Designing a minibinder against a YCII-related protein

The target is a YCII-related domain-containing protein from Alphaproteobacteria.

Target sequence: MANFIIIYHAATSYPSSPEEGKANQAKWMQWTKDLGDAMINPGTPLGKSMMVSSDGVSETDTGLTGYTVVEAPDLDAAVEIAKGCPYLDMGAVEVAEMKSMGG

Starting binder sequence: SKEEKKKELEKRAISFYEYIPEYKKELKEKYESGKITKNEYRVIQNMLAFQEANVKRELKENGLEELLKKFEKQN

The predicted pose of the binder on its target:
Amino acid sequence: MANFIIIYHAATSYPSSPEEGKANQAKWMQWTKDLGDAMINPGTPLGKSMMVSSDGVSETDTGLTGYTVVEAPDLDAAVEIAKGCPYLDMGAVEVAEMKSMGG
Amino acid sequence: SKEEKKKELEKRAISFYEYIPEYKKELKEKYESGKITKNEYRVIQNMLAFQEANVKRELKENGLEELLKKFEKQN
């Protein structure tokens, strides 16, 4: 078992009606219920993000809007969790293992 | 058309801001009464923030900043 961060990138769409918005909210509720204790950290919304490199500072093209941390046996399982994530109705997500570095 | 898209966006934004306060109240009441878990509460709060950020971005991109200012004063 390991922890995986699901990073939410900038949204490219959103629900087109109140009914679709409420249906999307129900999907989020169900996804969370299905995960149960495997949802280690529900995450937070993220504000404006900046890319900082040796070449300078810029706003990111993909943006960051939030994250969730989940427990899964491996990356393939974490990706399957992310395939069911309702954020996919709004934008793309990125999944990476949060490796332990300490002793 | 641009004008039809703009009117449709305005209708969706008005609808969003009309229902969100009551939904947030109901969500909080469910959490406080134990009907939903802390993770469920936080996830839905996060999702509402994602949706609102998108609504604001769409209003700005389509020249509806006056409407956005109105909603921000009401909330």

All structures and effects on binding here are a model's predictions, reasonable guesses at best, and none is measured.

Is F50L tolerated without loss of predicted affinity? F50, on the binder's second helix, lies against target residues Y8, W28, P45, T65, G66, Y87 and M90. Yes, and predicted affinity even improves, so this becomes the running best. Leucine touches just the target's P45 and T65, while binder Y19 gains a hydrogen bond to target Q25. Perhaps the ring crowds this site, and a smaller nonpolar side chain lets the helices settle.

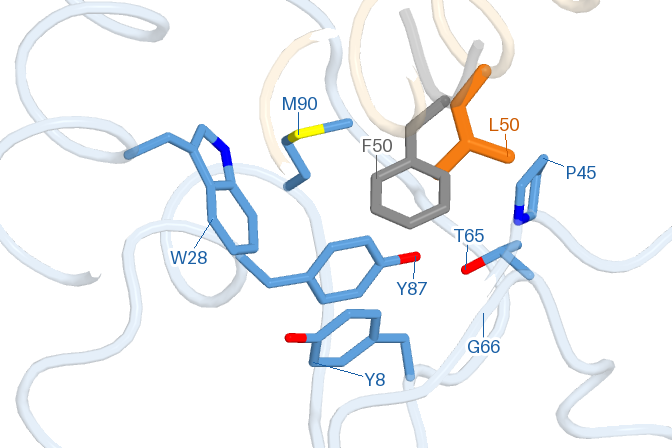
F50L near target W28, P45, T65 and Y87, with the old side chain gray, the new one orange and target residues blue. Throughout, dashed lines are the polar contacts of just the one model drawn; only those that persist from model to model count as bonds in the text.

Do R12K, E40Y, M47A and L48F together tend to improve or spoil binding? R12, on the first helix, touches target S16. On the second, E40 rests on target M29 and T32 and forms a salt bridge with K33, M47 meets target W28, and L48 grazes target Q25. They are predicted to spoil it badly. Tyrosine keeps the same neighbors but cannot pair charges, the binder shifts, and its Y19 and Y23 lose their hydrogen bonds to target Q25. These losses may matter, though no single replacement can be blamed.

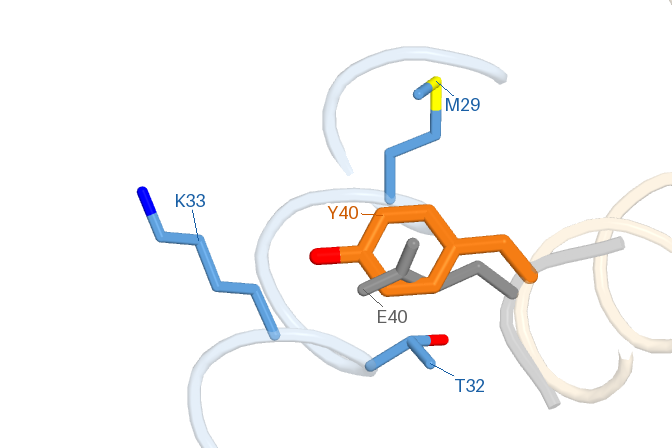
E40Y beside target M29, T32 and K33.

Is the variant with I36E, E40M, N46D and N54V an upgrade or a downgrade? I36, in a binder loop, leans on target M29, and E40 pairs with target K33. N46 hydrogen-bonds to the backbone of target P42 and G43, and N54 touches target Y14. A steep downgrade, by prediction. The binder moves, E36 hardly reaches M29, and the salt bridge and backbone bonds disappear. Aspartate lacks asparagine's donor group, which may be part of the cost.

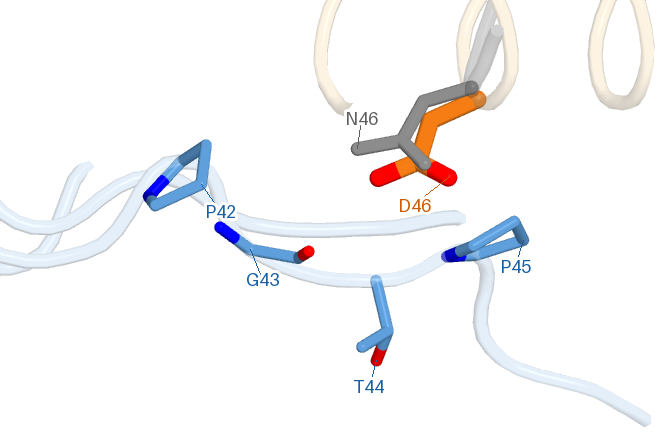
N46D beside target P42, G43, T44 and P45.

Tell me plainly: does N39I help or harm? Binder N39, early in the second helix, hydrogen-bonds to the backbone of target M39 and nestles against that residue and P42. It harms predicted binding. Isoleucine retains only P42, and the binder slips, losing its hydrogen bonds to target Q25. A hydrocarbon side chain cannot bond to backbone, so an anchor has probably gone.

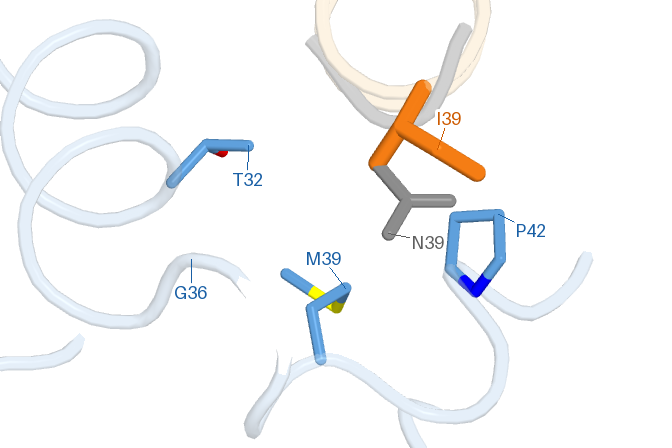
N39I near target T32, G36, M39 and P42.

Can the binder take S15D, E40D, I44V and M47E without losing affinity? S15 touches target P18, E40 pairs with target K33, I44 lies on target Q25 and W28, and M47 also meets W28. No, predicted affinity drops. E47 gains a hydrogen bond to target N24, but valine leaves W28 and D40 reaches only target M29. Keeping the negative charge at 40 may be of little use if the side chain is too short for the salt bridge.

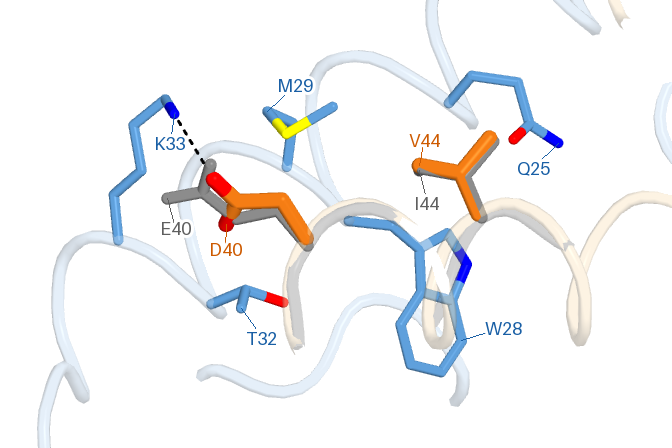
E40D and I44V with target Q25, W28, M29, T32 and K33.

Would you expect P21K, K35E, N54A and N62Y to improve binding or spoil it? Of these binder residues, only N54 has a steady partner, target Y14. The prediction is that they spoil it. None of the new side chains holds on to the target. Losing the Y14 contact may contribute, but so may changes within the binder itself.

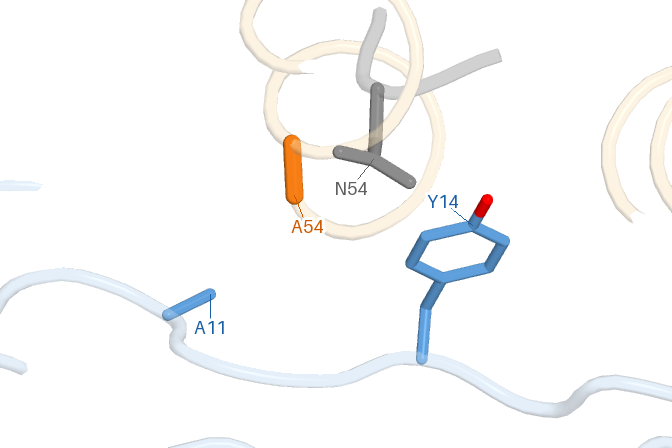
N54A near target A11 and Y14.

Is N39L an upgrade or a downgrade? The running best still has asparagine here, bonded to the backbone of target M39 and touching P42. A predicted downgrade. Leucine lies against target T32, M39 and P42, yet makes no hydrogen bond. With isoleucine faring similarly, the likely lesson is that extra nonpolar contact does not replace this polar link.

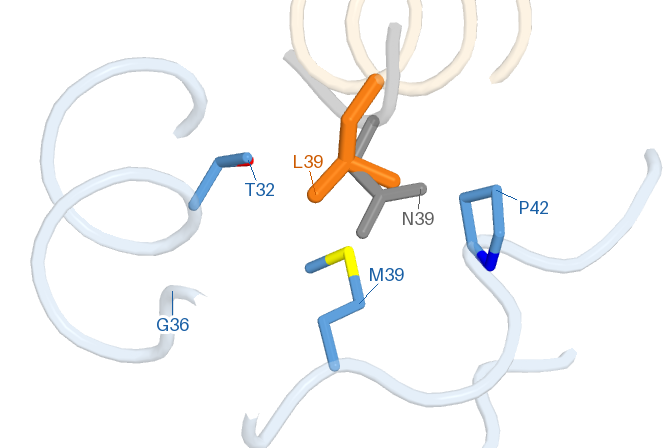
N39L near target T32, G36, M39 and P42.

Does Q51I help or harm? Q51, on the binder's second helix, rests against target P15. Neither, really, in the prediction, and the running best stands. Isoleucine keeps that contact. Binder F16 picks up target S16 and S17, while binder Y23 loses its hydrogen bond to target Q25, so gains and losses may cancel.

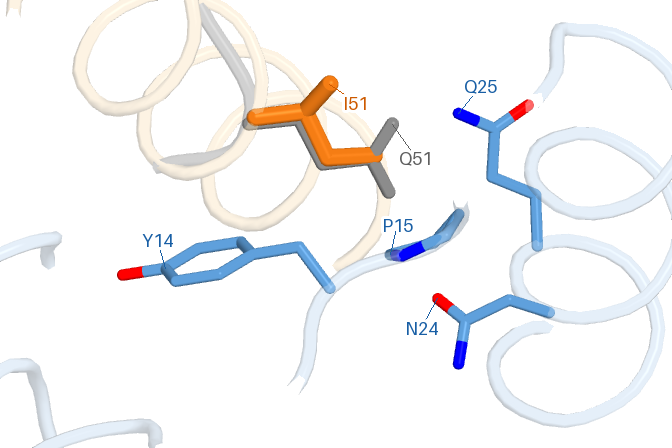
Q51I near target Y14, P15, N24 and Q25.

Are R12T, L27S, E40P and V43T tolerated? R12 touches target S16, L27 has no regular partner, E40 pairs with target K33, and V43 sits among target W28, M39 and P42. No, much predicted affinity is lost. The salt bridge goes, and T43 keeps only W28. Threonine brings a hydroxyl into a nonpolar patch and proline can strain a helix, so there are several plausible causes.

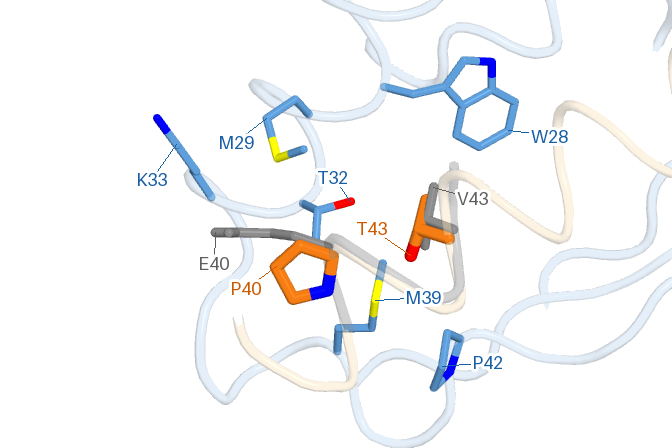
V43T and E40P with target W28, M29, T32, K33, M39 and P42.

Does L50S tend to improve or spoil binding? The binder's leucine lies against target P45 and T65. It spoils predicted binding severely. Serine scarcely reaches either residue, and binder Y19 loses its hydrogen bond to target Q25. Smaller is therefore not always better here: the site seems to need some nonpolar bulk.

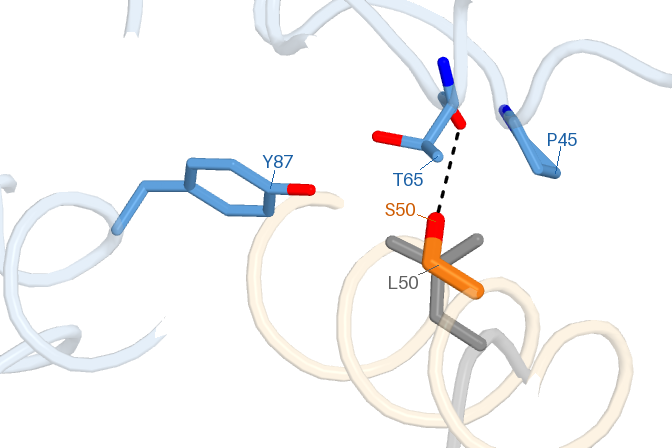
L50S near target P45, T65 and Y87.

Is the combination of R12K, I44L, Q51I and V55I an upgrade or a downgrade? R12 touches target S16, I44 target Q25 and W28, and Q51 target P15, while V55 has no lasting contact. A predicted upgrade, and all four carry forward in the new running best. K12 and I51 keep the same partners, L44 touches just Q25, and I55 stays clear. Binder F16 now lies along target S16, S17 and P18, which may explain the gain. Q51I alone was neutral, and the credit cannot be assigned to any one replacement.

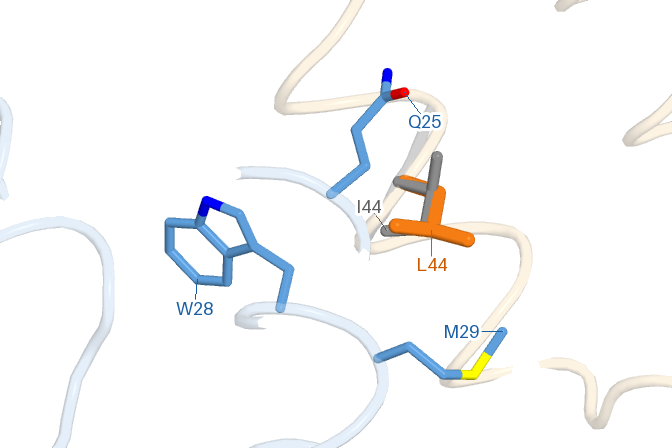
I44L beside target Q25, W28 and M29.

Plainly, does F16A help or harm? F16, on the binder's first helix, covers target S16, S17 and P18. It does great harm to predicted binding. Alanine makes no steady contact, and the binder repositions, gaining backbone hydrogen bonds nearby but losing the contact between its S15 and target P18. The broad ring probably holds the helix against this stretch of the target.

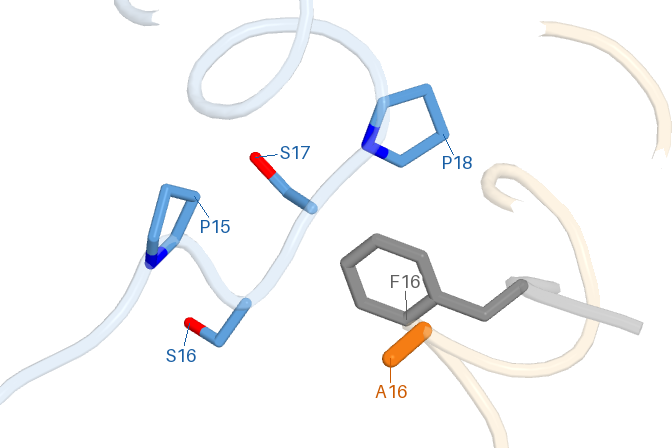
F16A near target P15, S16, S17 and P18.

Is L50Y tolerated without loss of affinity? In the running best, binder L50 touches target T65. No, predicted affinity falls. Tyrosine reaches target Y8, W28, P45, T65, G66 and Y87, much as phenylalanine did, but the binder shifts and its F16 leaves target S16 and S17. An aromatic ring here seems to win local contact at the expense of the fit elsewhere.

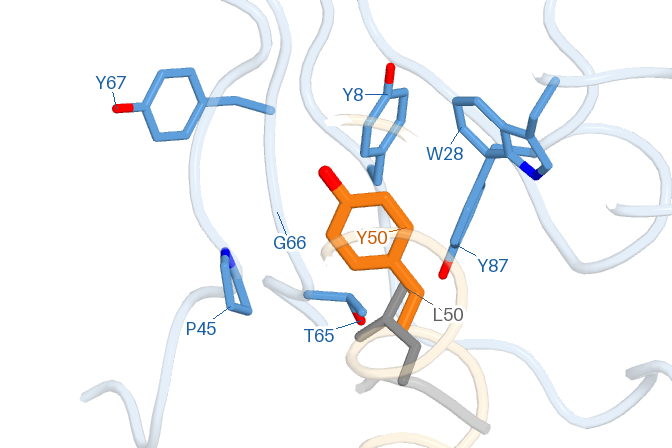
L50Y among target Y8, W28, P45, T65, G66 and Y87.

What do E40D, L44N, N46D and L50I do together, improve binding or spoil it? E40 pairs with target K33, L44 meets target Q25, N46 bonds to the backbone of target P42 and G43, and L50 touches target T65. They are expected to spoil it greatly. I50 still contacts the target, but D40 and N44 only brush it, D46 makes neither backbone bond, and the binder moves. Losing the salt bridge and backbone bonds together is a likely cause, though the effects cannot be separated.

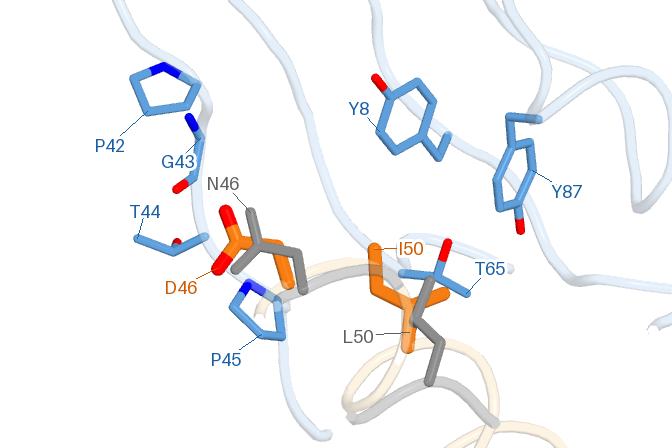
N46D and L50I near target P42, G43, T44, P45 and T65.

Is Q45R an upgrade or a downgrade? Binder Q45 is on the second helix, with no steady hold on the target. Neither; the prediction is a sideways move, and it is not kept. Arginine finds no partner either, which probably explains the indifference. Nearby, binder L44 gains a backbone hydrogen bond with target Q25, and binder N46 loses its bond to target P42.

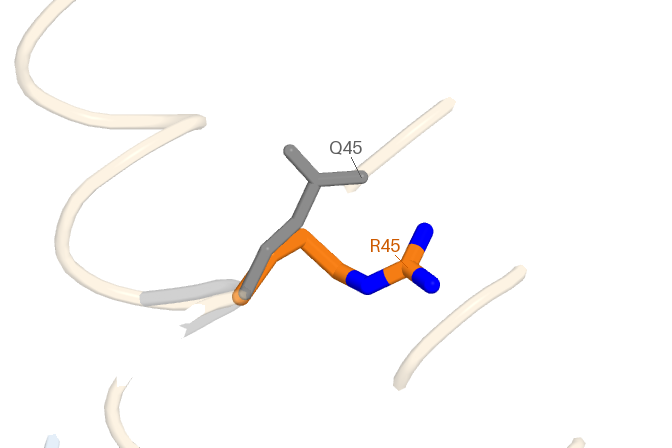
Q45R, with no target residue close enough to be drawn.

Does E10A help or harm? E10, on the binder's first helix, also has no regular contact with the target. It harms predicted binding, and by a lot. Alanine touches nothing on the target, yet the binder shifts: its L9 lands on target T12, S13 and Y14, and its F16 leaves target S16 and S17. The contacts do not explain why this replacement moves it.

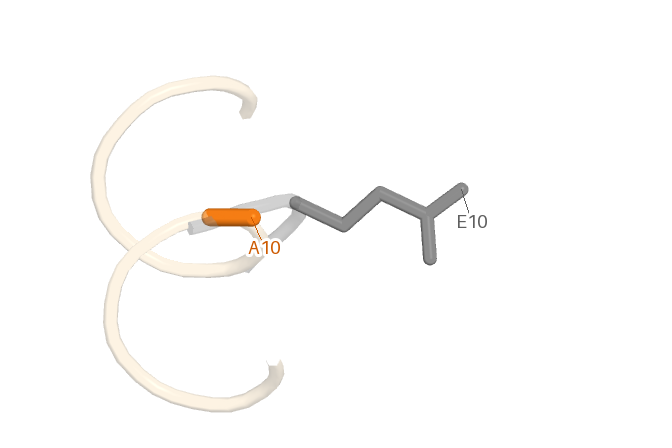
E10A, with the old binder laid onto the new pose and no target residue near enough to draw.

Is E66D tolerated? E66 sits on the binder's third helix and has no steady target partner. Yes, with predicted affinity about unchanged, so the running best stays. Aspartate makes no contact either and preserves the charge, presumably leaving the interface undisturbed.

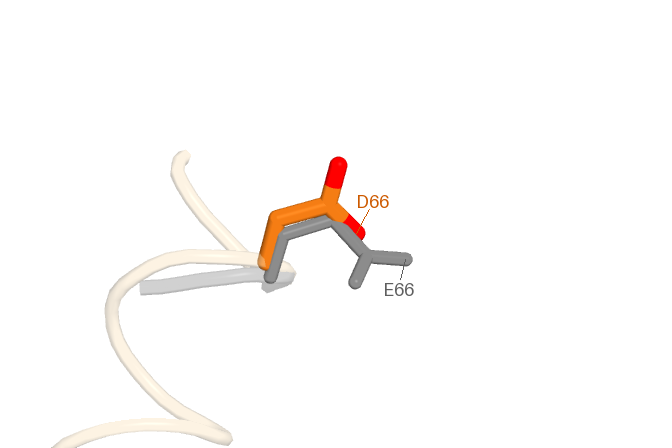
E66D, with no target residue within drawing range.

Do F16Y, E40Y, N46K and L50Y tend to improve or spoil binding? F16 covers target S16 through P18, E40 pairs with target K33, N46 bonds to the backbone of target P42 and G43, and L50 touches target T65. The prediction is that they spoil it badly. New hydrogen bonds appear, among them K46 to target Y8 and T68, Y50 to the backbone of target T65, and Y16 to that of target S17. But the salt bridge and the packing at 16 are gone, and L50Y was already costly alone. Added hydrogen bonds apparently do not make up for this.

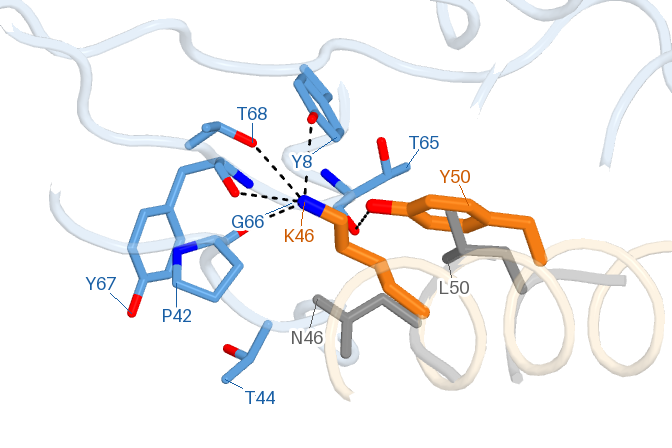
N46K and L50Y near target Y8, P42, T44, T65, Y67 and T68.

Is the variant with S15N, Y19F, Y23T and L44F an upgrade or a downgrade? S15 touches target P18, Y19 lies on target P18 and K22, both tyrosines hydrogen-bond to target Q25, and L44 rests against Q25. A downgrade, as modelled. F44 spreads over target Q25, W28 and M29, but F19 has no hydroxyl, T23 hardly reaches Q25, and binder F16 loses its contacts. The first helix's looser hold may outweigh the added packing.

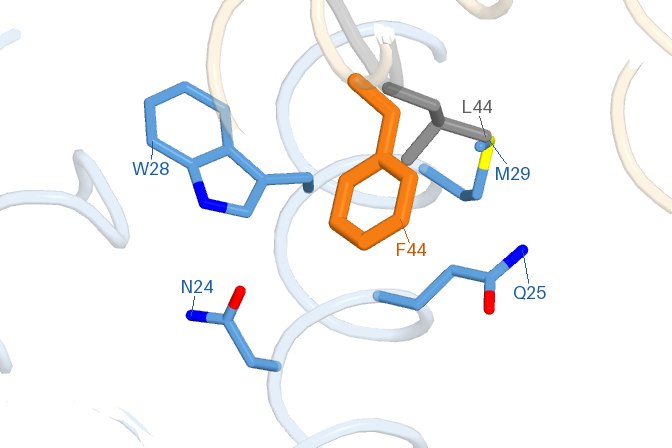
L44F beside target N24, Q25, W28 and M29.

The best design overall comes from round eleven and carries R12K, I44L, F50L, Q51I and V55I. It is predicted to bind far better than the starting design, and its interface is modelled with confidence.

Final binder sequence: SKEEKKKELEKKAISFYEYIPEYKKELKEKYESGKITKNEYRVLQNMLALIEANIKRELKENGLEELLKKFEKQN

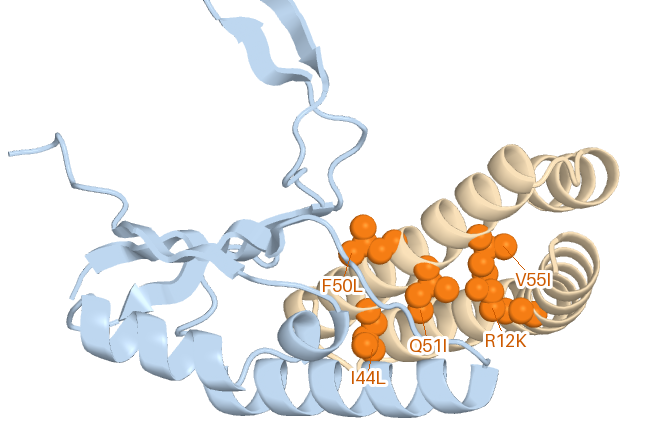
The whole final complex, target pale blue and binder pale orange, with side chains that differ from the start as orange spheres.

So what does this target want? On the binder's first helix, the predictions favor phenylalanine at 16 against target S16 through P18. On the second, they favor asparagine at 39, bonded to the backbone of target M39, and a medium nonpolar side chain, leucine, at 50 beside target T65. Single replacements support each of these.

With less certainty, because the evidence comes from combined replacements, they favor tyrosines at binder positions 19 and 23 for target Q25, glutamate at 40 to reach target K33, and asparagine at 46 for the backbone of target P42 and G43. Nonpolar side chains at binder positions 43, 44 and 47 appear to suit the surface around target Q25 and W28.

The predictions argue against an aromatic ring or serine at 50, nonpolar replacements at 39, and alanine at 16 or even at 10, which has no steady target contact. Above all, they favor keeping both helices seated over adding contacts at any one position.